The site on this polymerase nucleotidyl transferase domain-containing protein from Thermococcus barophilus poses a mixed chemical problem. Its helices, strands and loops present aromatic and aliphatic side chains alongside arginines and aspartates, so a binder has to cover nonpolar surface without leaving buried charges unpaired.

Target sequence: MLEEVKRIILEESSKLGITVENVILFGSRARGNYRKDSDWDILIIVKEPLSRTEYRELWRRIYEKVELPADILIVSKKDFEKLKGLKGYVYYYASKEGVKI

Starting nanobody (VHH): QVQLQESGGGLVQAGGSLRLSCAASGGFSIILDMGWFRQAPGKEREFVAASDWDGGSTYYADSVRGRFTISRDNAKNTVYLEMNSLKPEDTAVYYCAARLPGNFRVGSERYWVFWGQGTQVTVSS

All structures here are computational predictions, and every outcome is computed from their interfaces rather than measured. Numbering is sequential along each chain and follows no antibody scheme. Mutations are always in the binder, and each mutant is made from and compared with the reference, the best design so far. The first reference is the starting nanobody, which has no reliable predicted placement on the target.

## Mutant 1: positions 31, 53 and 103

With valine in place of Ile31, tyrosine in place of Trp53 and aspartate in place of Asn103, the design ranks worse. One change in each complementarity-determining region (CDR) leaves the placement uncertain, so no contacts explain the result.

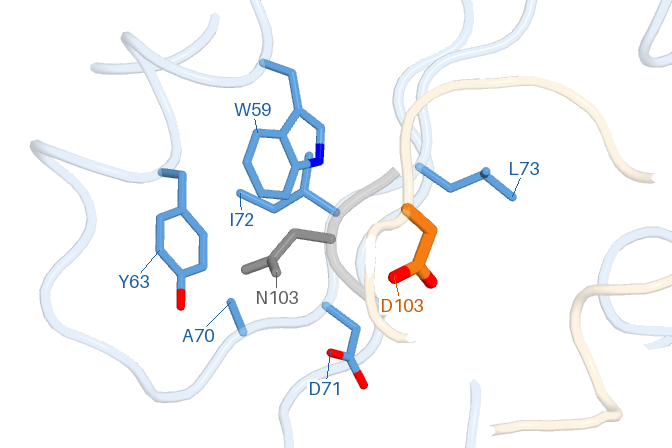
Aspartate (orange) in place of Asn103 (gray), with target residues in blue, including Trp59, Tyr63 and Asp71. Here and below, any dashes link polar atoms that lie close in one sampled model; a bond that most other predictions lack is treated as absent in the text.

## Mutant 2: positions 104, 110 and 114

Tryptophan in place of Phe104, serine in place of Arg110 and asparagine in place of Phe114 are together computed to be unfavorable. CDR3 enlarges one ring and loses a charge and another ring, still without an interpretable pose.

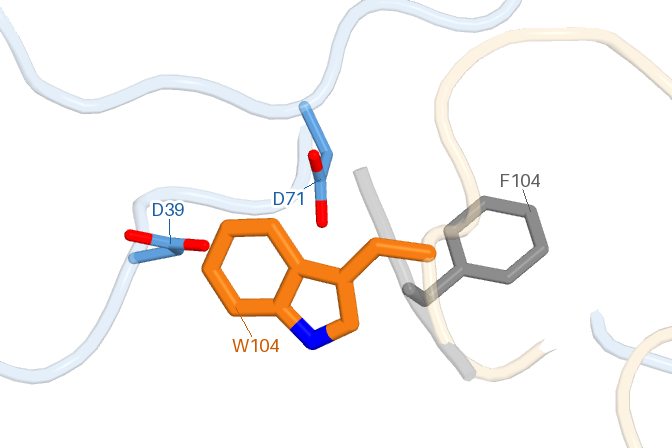
Tryptophan in place of Phe104, with the old binder laid onto the new pose, and target Asp39 and Asp71.

## Mutant 3: positions 31, 101 and 104

Tyrosine in place of both Ile31 and Phe104, with asparagine in place of Pro101, is inferior by the score. All three add hydrogen-bonding groups, but the complex is too uncertain to assign them partners.

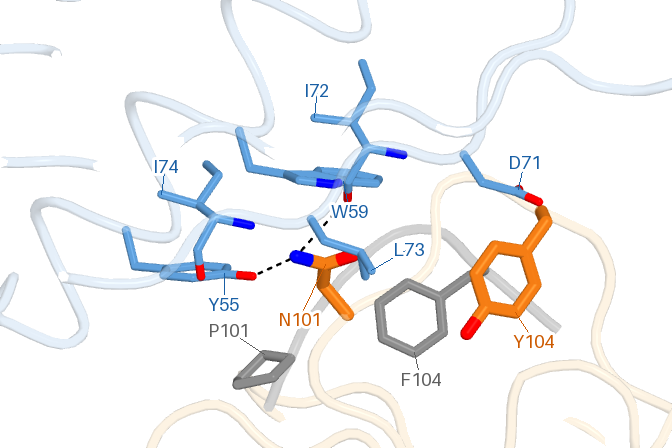
Asparagine in place of Pro101 and tyrosine in place of Phe104, with target Tyr55, Trp59 and Asp71.

## Mutant 4: positions 29, 103 and 110

Given valine in place of Ser29, glutamine in place of Asn103 and lysine in place of Arg110, computed binding goes down. Again no dependable contacts emerge, and the starting design remains the reference.

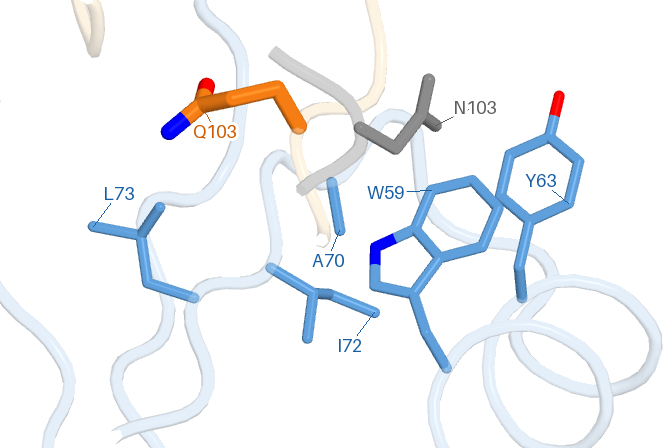
Glutamine in place of Asn103, with target Trp59, Tyr63 and Leu73.

## Mutant 5: positions 28, 30 and 103

With threonine in place of Phe28, asparagine in place of Ile30 and serine in place of Asn103, the design ranks better and becomes the reference. A defined pose appears. In CDR1, Thr28 grazes target Asp79 and Asn30 makes a backbone hydrogen bond to target Arg52, while Ser103 in CDR3 hydrogen-bonds to target Asp71. Small polar residues plausibly suit these charged neighbors, though no single mutation can take the credit.

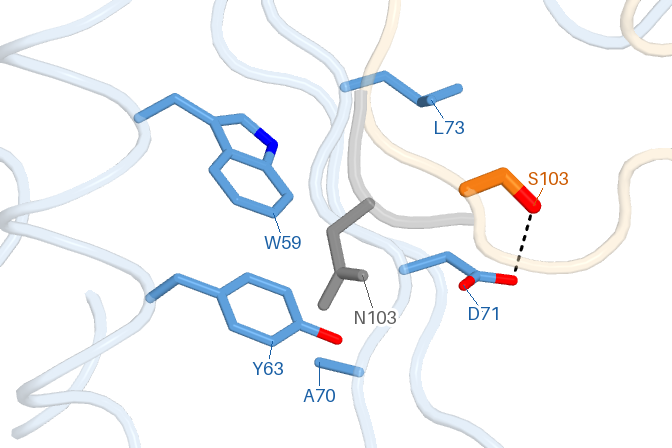
Serine in place of Asn103, with target Trp59, Asp71 and Leu73.

## Mutant 6: positions 54, 101 and 110

Glutamine in place of Asp54, with isoleucine in place of both Pro101 and Arg110, makes the modelled interaction much weaker. In the reference, Asp54 in CDR2 forms a salt bridge with target Arg56, Pro101 lies against target Tyr55 with a backbone hydrogen bond, and Arg110 pairs backbone to backbone with target Val90. The mutant has no reliable pose, perhaps because it gives up both the charge pair and proline's constraint on CDR3.

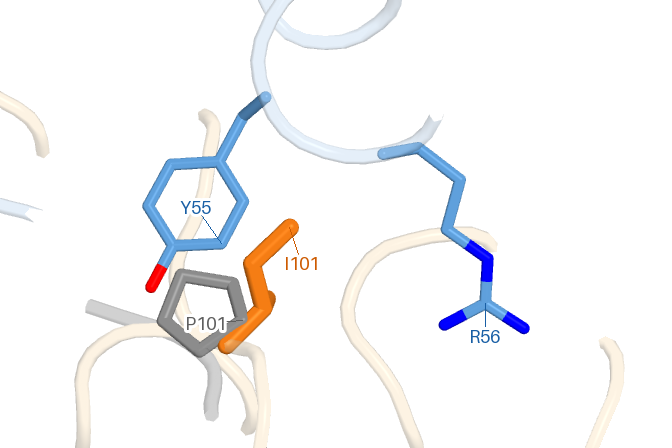
Isoleucine in place of Pro101, with target Tyr55 and Arg56.

## Mutant 7: position 111

Valine in place of Tyr111 ranks worse. This CDR3 tyrosine hydrogen-bonds to target Asp71 and packs against target Leu73 and Val90. Valine has neither its hydroxyl nor its reach, which may explain why this mutation alone unsettles the pose.

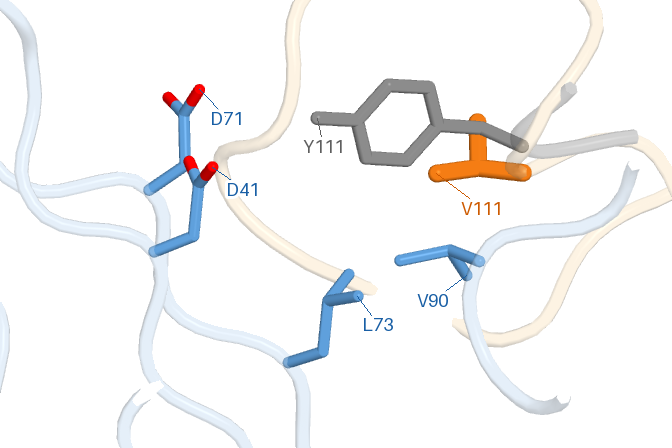
Valine in place of Tyr111, with target Asp71, Leu73 and Val90.

## Mutant 8: positions 53, 100 and 111

Tyrosine in place of Trp53, arginine in place of Leu100 and tryptophan in place of Tyr111 are computed to be strongly unfavorable as a set. In the reference, Trp53 in CDR2 covers target Arg52, Tyr55 and Arg56, and Leu100 in CDR3 rests on target Val75. The placement becomes uncertain. Possible causes are the smaller ring at 53, a charge against nonpolar surface at 100, and the missing hydroxyl at 111.

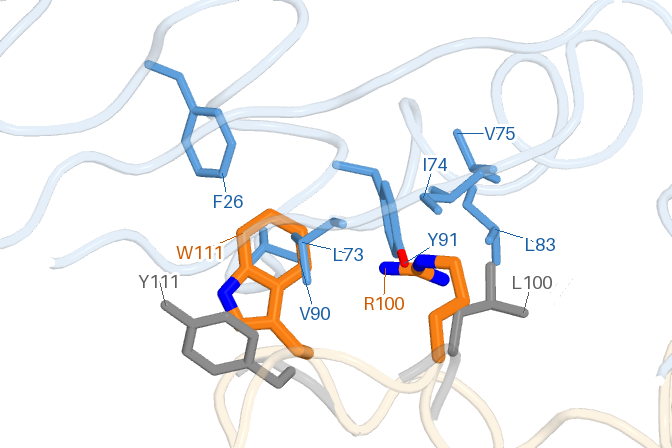
Tryptophan in place of Tyr111 and arginine in place of Leu100, laid onto the reference pose, with target Leu73, Val75 and Val90.

## Mutant 9: positions 54 and 100

With glutamate in place of Asp54 and isoleucine in place of Leu100, computed binding goes down sharply. The old residues contact target Arg56 and Val75, respectively. Both replacements conserve the chemistry, yet the pose is no longer dependable, a result these contacts do not explain.

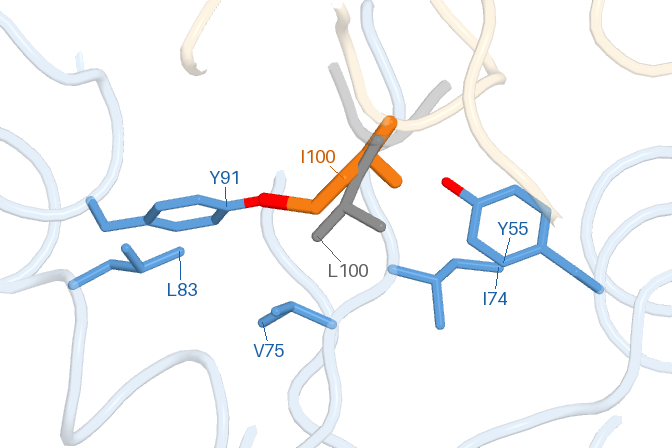
Isoleucine in place of Leu100, with target Tyr55, Ile74 and Val75.

## Mutant 10: positions 31, 102 and 103

The combination of valine in place of Ile31, tryptophan in place of Gly102 and alanine in place of Ser103 ranks far worse. In the reference, Ile31 contacts target Arg52 and Tyr55, and Gly102 pairs its backbone with that of target Ile72. Tryptophan may obstruct this close approach to the strand, and alanine lacks a hydroxyl for target Asp71. Either could contribute to the loss of a defined pose.

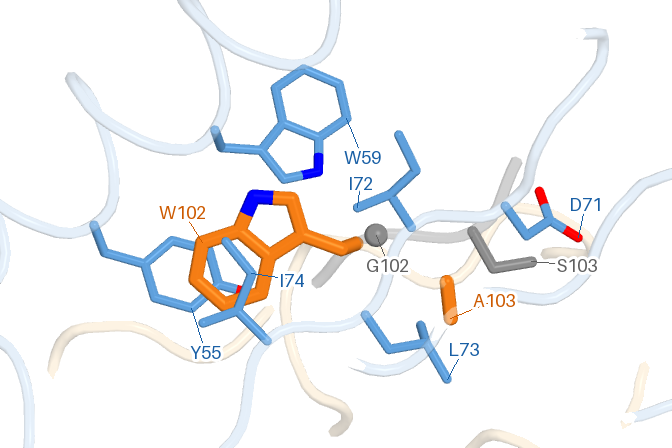
Tryptophan in place of Gly102 and alanine in place of Ser103, laid onto the reference pose, with target Trp59, Asp71 and Ile72.

## Mutant 11: positions 31, 100 and 107

Asparagine in place of Ile31, isoleucine in place of Leu100 and serine in place of Gly107 make the modelled interaction stronger, and all are carried forward. Asn31 keeps the contact with target Arg52 but not Tyr55, while residue 100 shifts from target Val75 to Tyr55. Ser107 has no persistent partner. Elsewhere, Gly102 gains a backbone hydrogen bond to target Trp59 and Arg110 packs against target Tyr89, suggesting that CDR3 resettles. Mutant 9 also contains Ile100, so its effect may depend on context.

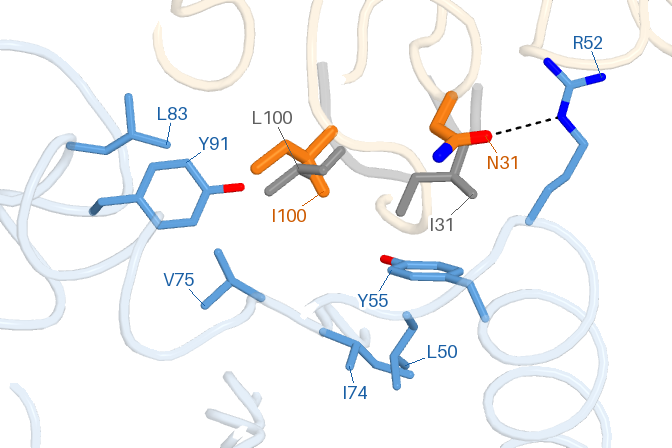
Isoleucine in place of Leu100 and asparagine in place of Ile31, with target Arg52, Tyr55 and Val75.

## Mutant 12: positions 54 and 108

Glutamate in place of both Asp54 and Ser108 is superior by the score and gives the next reference. Asp54 only brushes target Arg56 in mutant 11, and Glu54 restores the salt bridge, probably through its longer reach. Glu108 has no lasting target contact, though it may still contribute. Binder Arg105 gains packing against target Asp71, while Trp53 loses its packing against target Arg56.

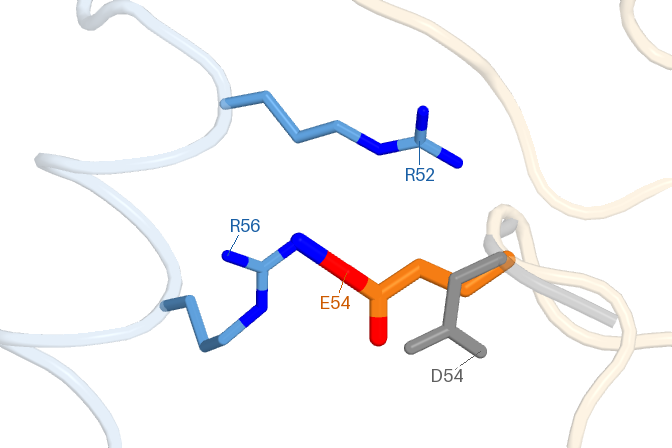
Glutamate in place of Asp54, with target Arg52 and Arg56.

## Mutant 13: positions 54 and 100

With tryptophan in place of Glu54 and phenylalanine in place of Ile100, the design ranks worse. Phe100 packs against target Val75, Asp79, Leu83 and Tyr91, which Ile100 only skims. However, Trp54 replaces the salt bridge to target Arg56 with packing, and Phe114 loses its contact with target Leu83. The added aromatic surface apparently does not offset these losses.

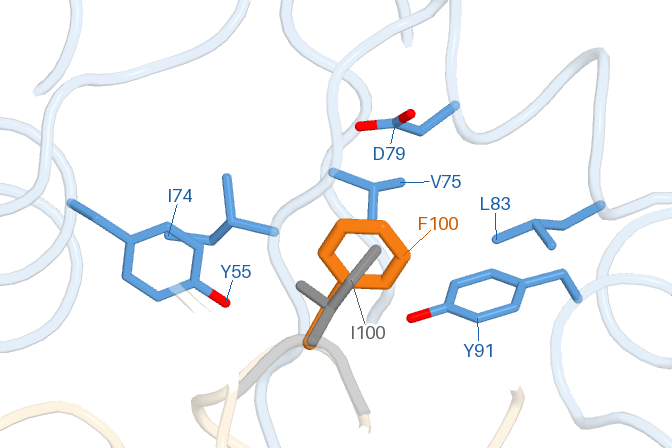
Phenylalanine in place of Ile100, with target Val75, Asp79, Leu83 and Tyr91.

## Mutant 14: positions 113 and 114

Glutamine in place of Val113 and tyrosine in place of Phe114 send computed binding far down. In the reference, both CDR3 residues lie against target Leu83, and Val113 also meets target Tyr89 and Tyr91. The mutant cannot be placed reliably, consistent with polar groups suiting this hydrophobic patch poorly.

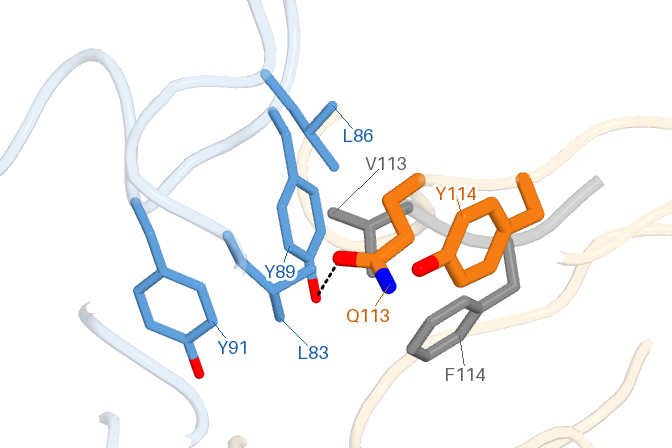
Glutamine in place of Val113 and tyrosine in place of Phe114, with target Leu83, Tyr89 and Tyr91.

## Mutant 15: positions 29 and 54

Arginine in place of Ser29, with aspartate in place of Glu54, is inferior by the score. Neither residue at 29 engages the target consistently, and Asp54 keeps the salt bridge to target Arg56, so the contacts leave the decline unexplained.

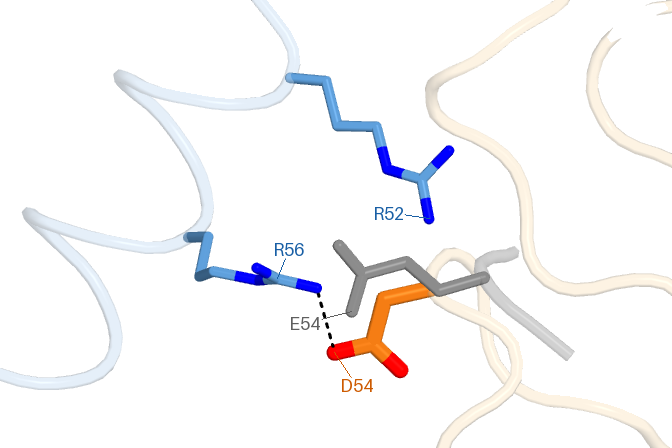
Aspartate in place of Glu54, with target Arg52 and Arg56.

## Mutant 16: position 32

Tyrosine in place of Leu32 is computed to be favorable and joins the reference. Neither side chain at this CDR1 position holds a target contact, but Trp53 and Glu54 both gain packing against target Arg56. The effect therefore seems indirect, perhaps through support of the neighboring CDR2.

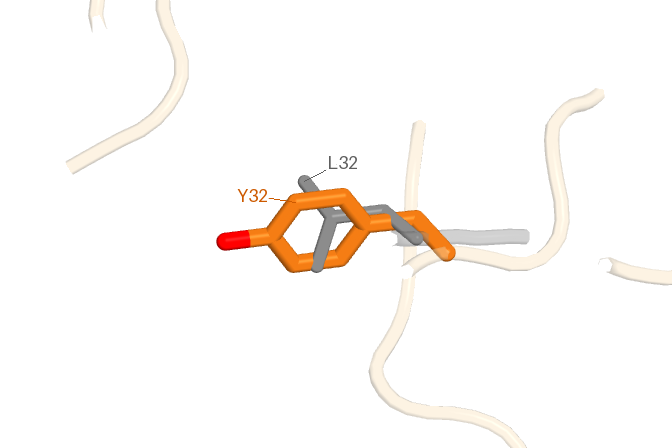
Tyrosine in place of Leu32, with no target residue close enough to draw.

## Mutant 17: positions 54, 100 and 114

With tyrosine in place of both Glu54 and Phe114, and methionine in place of Ile100, the modelled interaction gets much weaker. Tyr54 hydrogen-bonds to the backbone of target Arg52 and packs against target Arg52 and Arg56, but the salt bridge is gone. Residue 100 moves from target Tyr55 to Tyr91, Tyr114 only grazes target Leu83, and Trp53 no longer covers target Arg56. These losses probably add up.

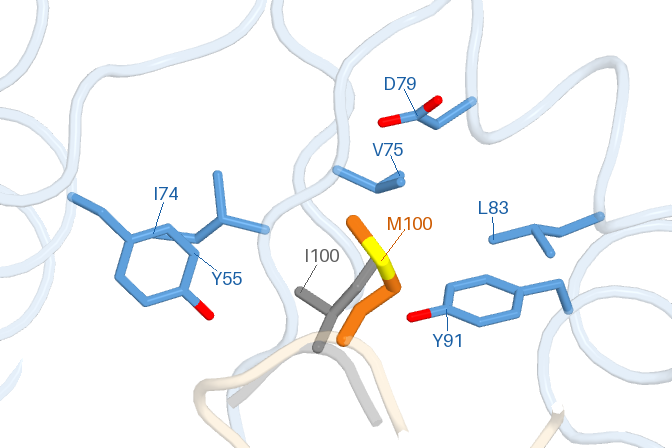
Methionine in place of Ile100, with target Tyr55, Val75 and Tyr91.

## The resulting design and the target's preferences

Mutant 16 is the best design overall and ranks far better than the start, with a confidently predicted interface. It carries Thr28, Asn30, Asn31, Tyr32, Glu54, Ile100, Ser103, Ser107 and Glu108.

Final sequence: QVQLQESGGGLVQAGGSLRLSCAASGGTSNNYDMGWFRQAPGKEREFVAASDWEGGSTYYADSVRGRFTISRDNAKNTVYLEMNSLKPEDTAVYYCAARIPGSFRVSEERYWVFWGQGTQVTVSS

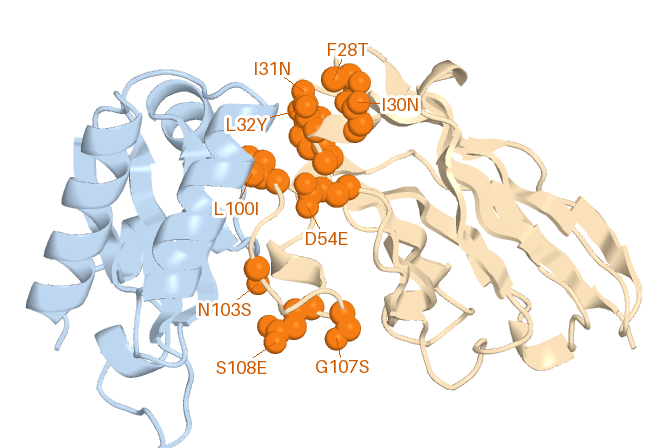
The final complex, with the target pale blue, the binder pale orange and side chains that differ from the start as orange spheres.

Against the target helix bearing Arg52, Tyr55 and Arg56, the predictions favor a broad ring at binder position 53, an acid at 54 (glutamate in the later designs) and a branched aliphatic residue at 100. Binder Asn30 and Pro101 add backbone hydrogen bonds, and Tyr32 appears to help indirectly.

Around target Asp71 and Leu73, they favor small binder residues at 102 and 103, with hydroxyl-bearing Ser103 and Tyr111. Nearby, binder Phe104 covers target Trp59 and Tyr63, and binder Arg105 forms salt bridges with target Asp39 and Asp41, though neither is tested alone.

At target Leu83, Tyr89 and Tyr91, they favor nonpolar Val113 and Phe114. Binder framework residue Trp115 adds packing and a hydrogen bond to target Tyr89, and the backbone of Arg110 pairs with target Val90.

The predictions disfavor shrinking binder Tyr111 to valine. With less certainty, because these mutations come in groups, they also disfavor removing the acid at 54, placing a charge at 100, replacing Pro101, adding bulk at 102, and introducing polar groups at 113 and 114.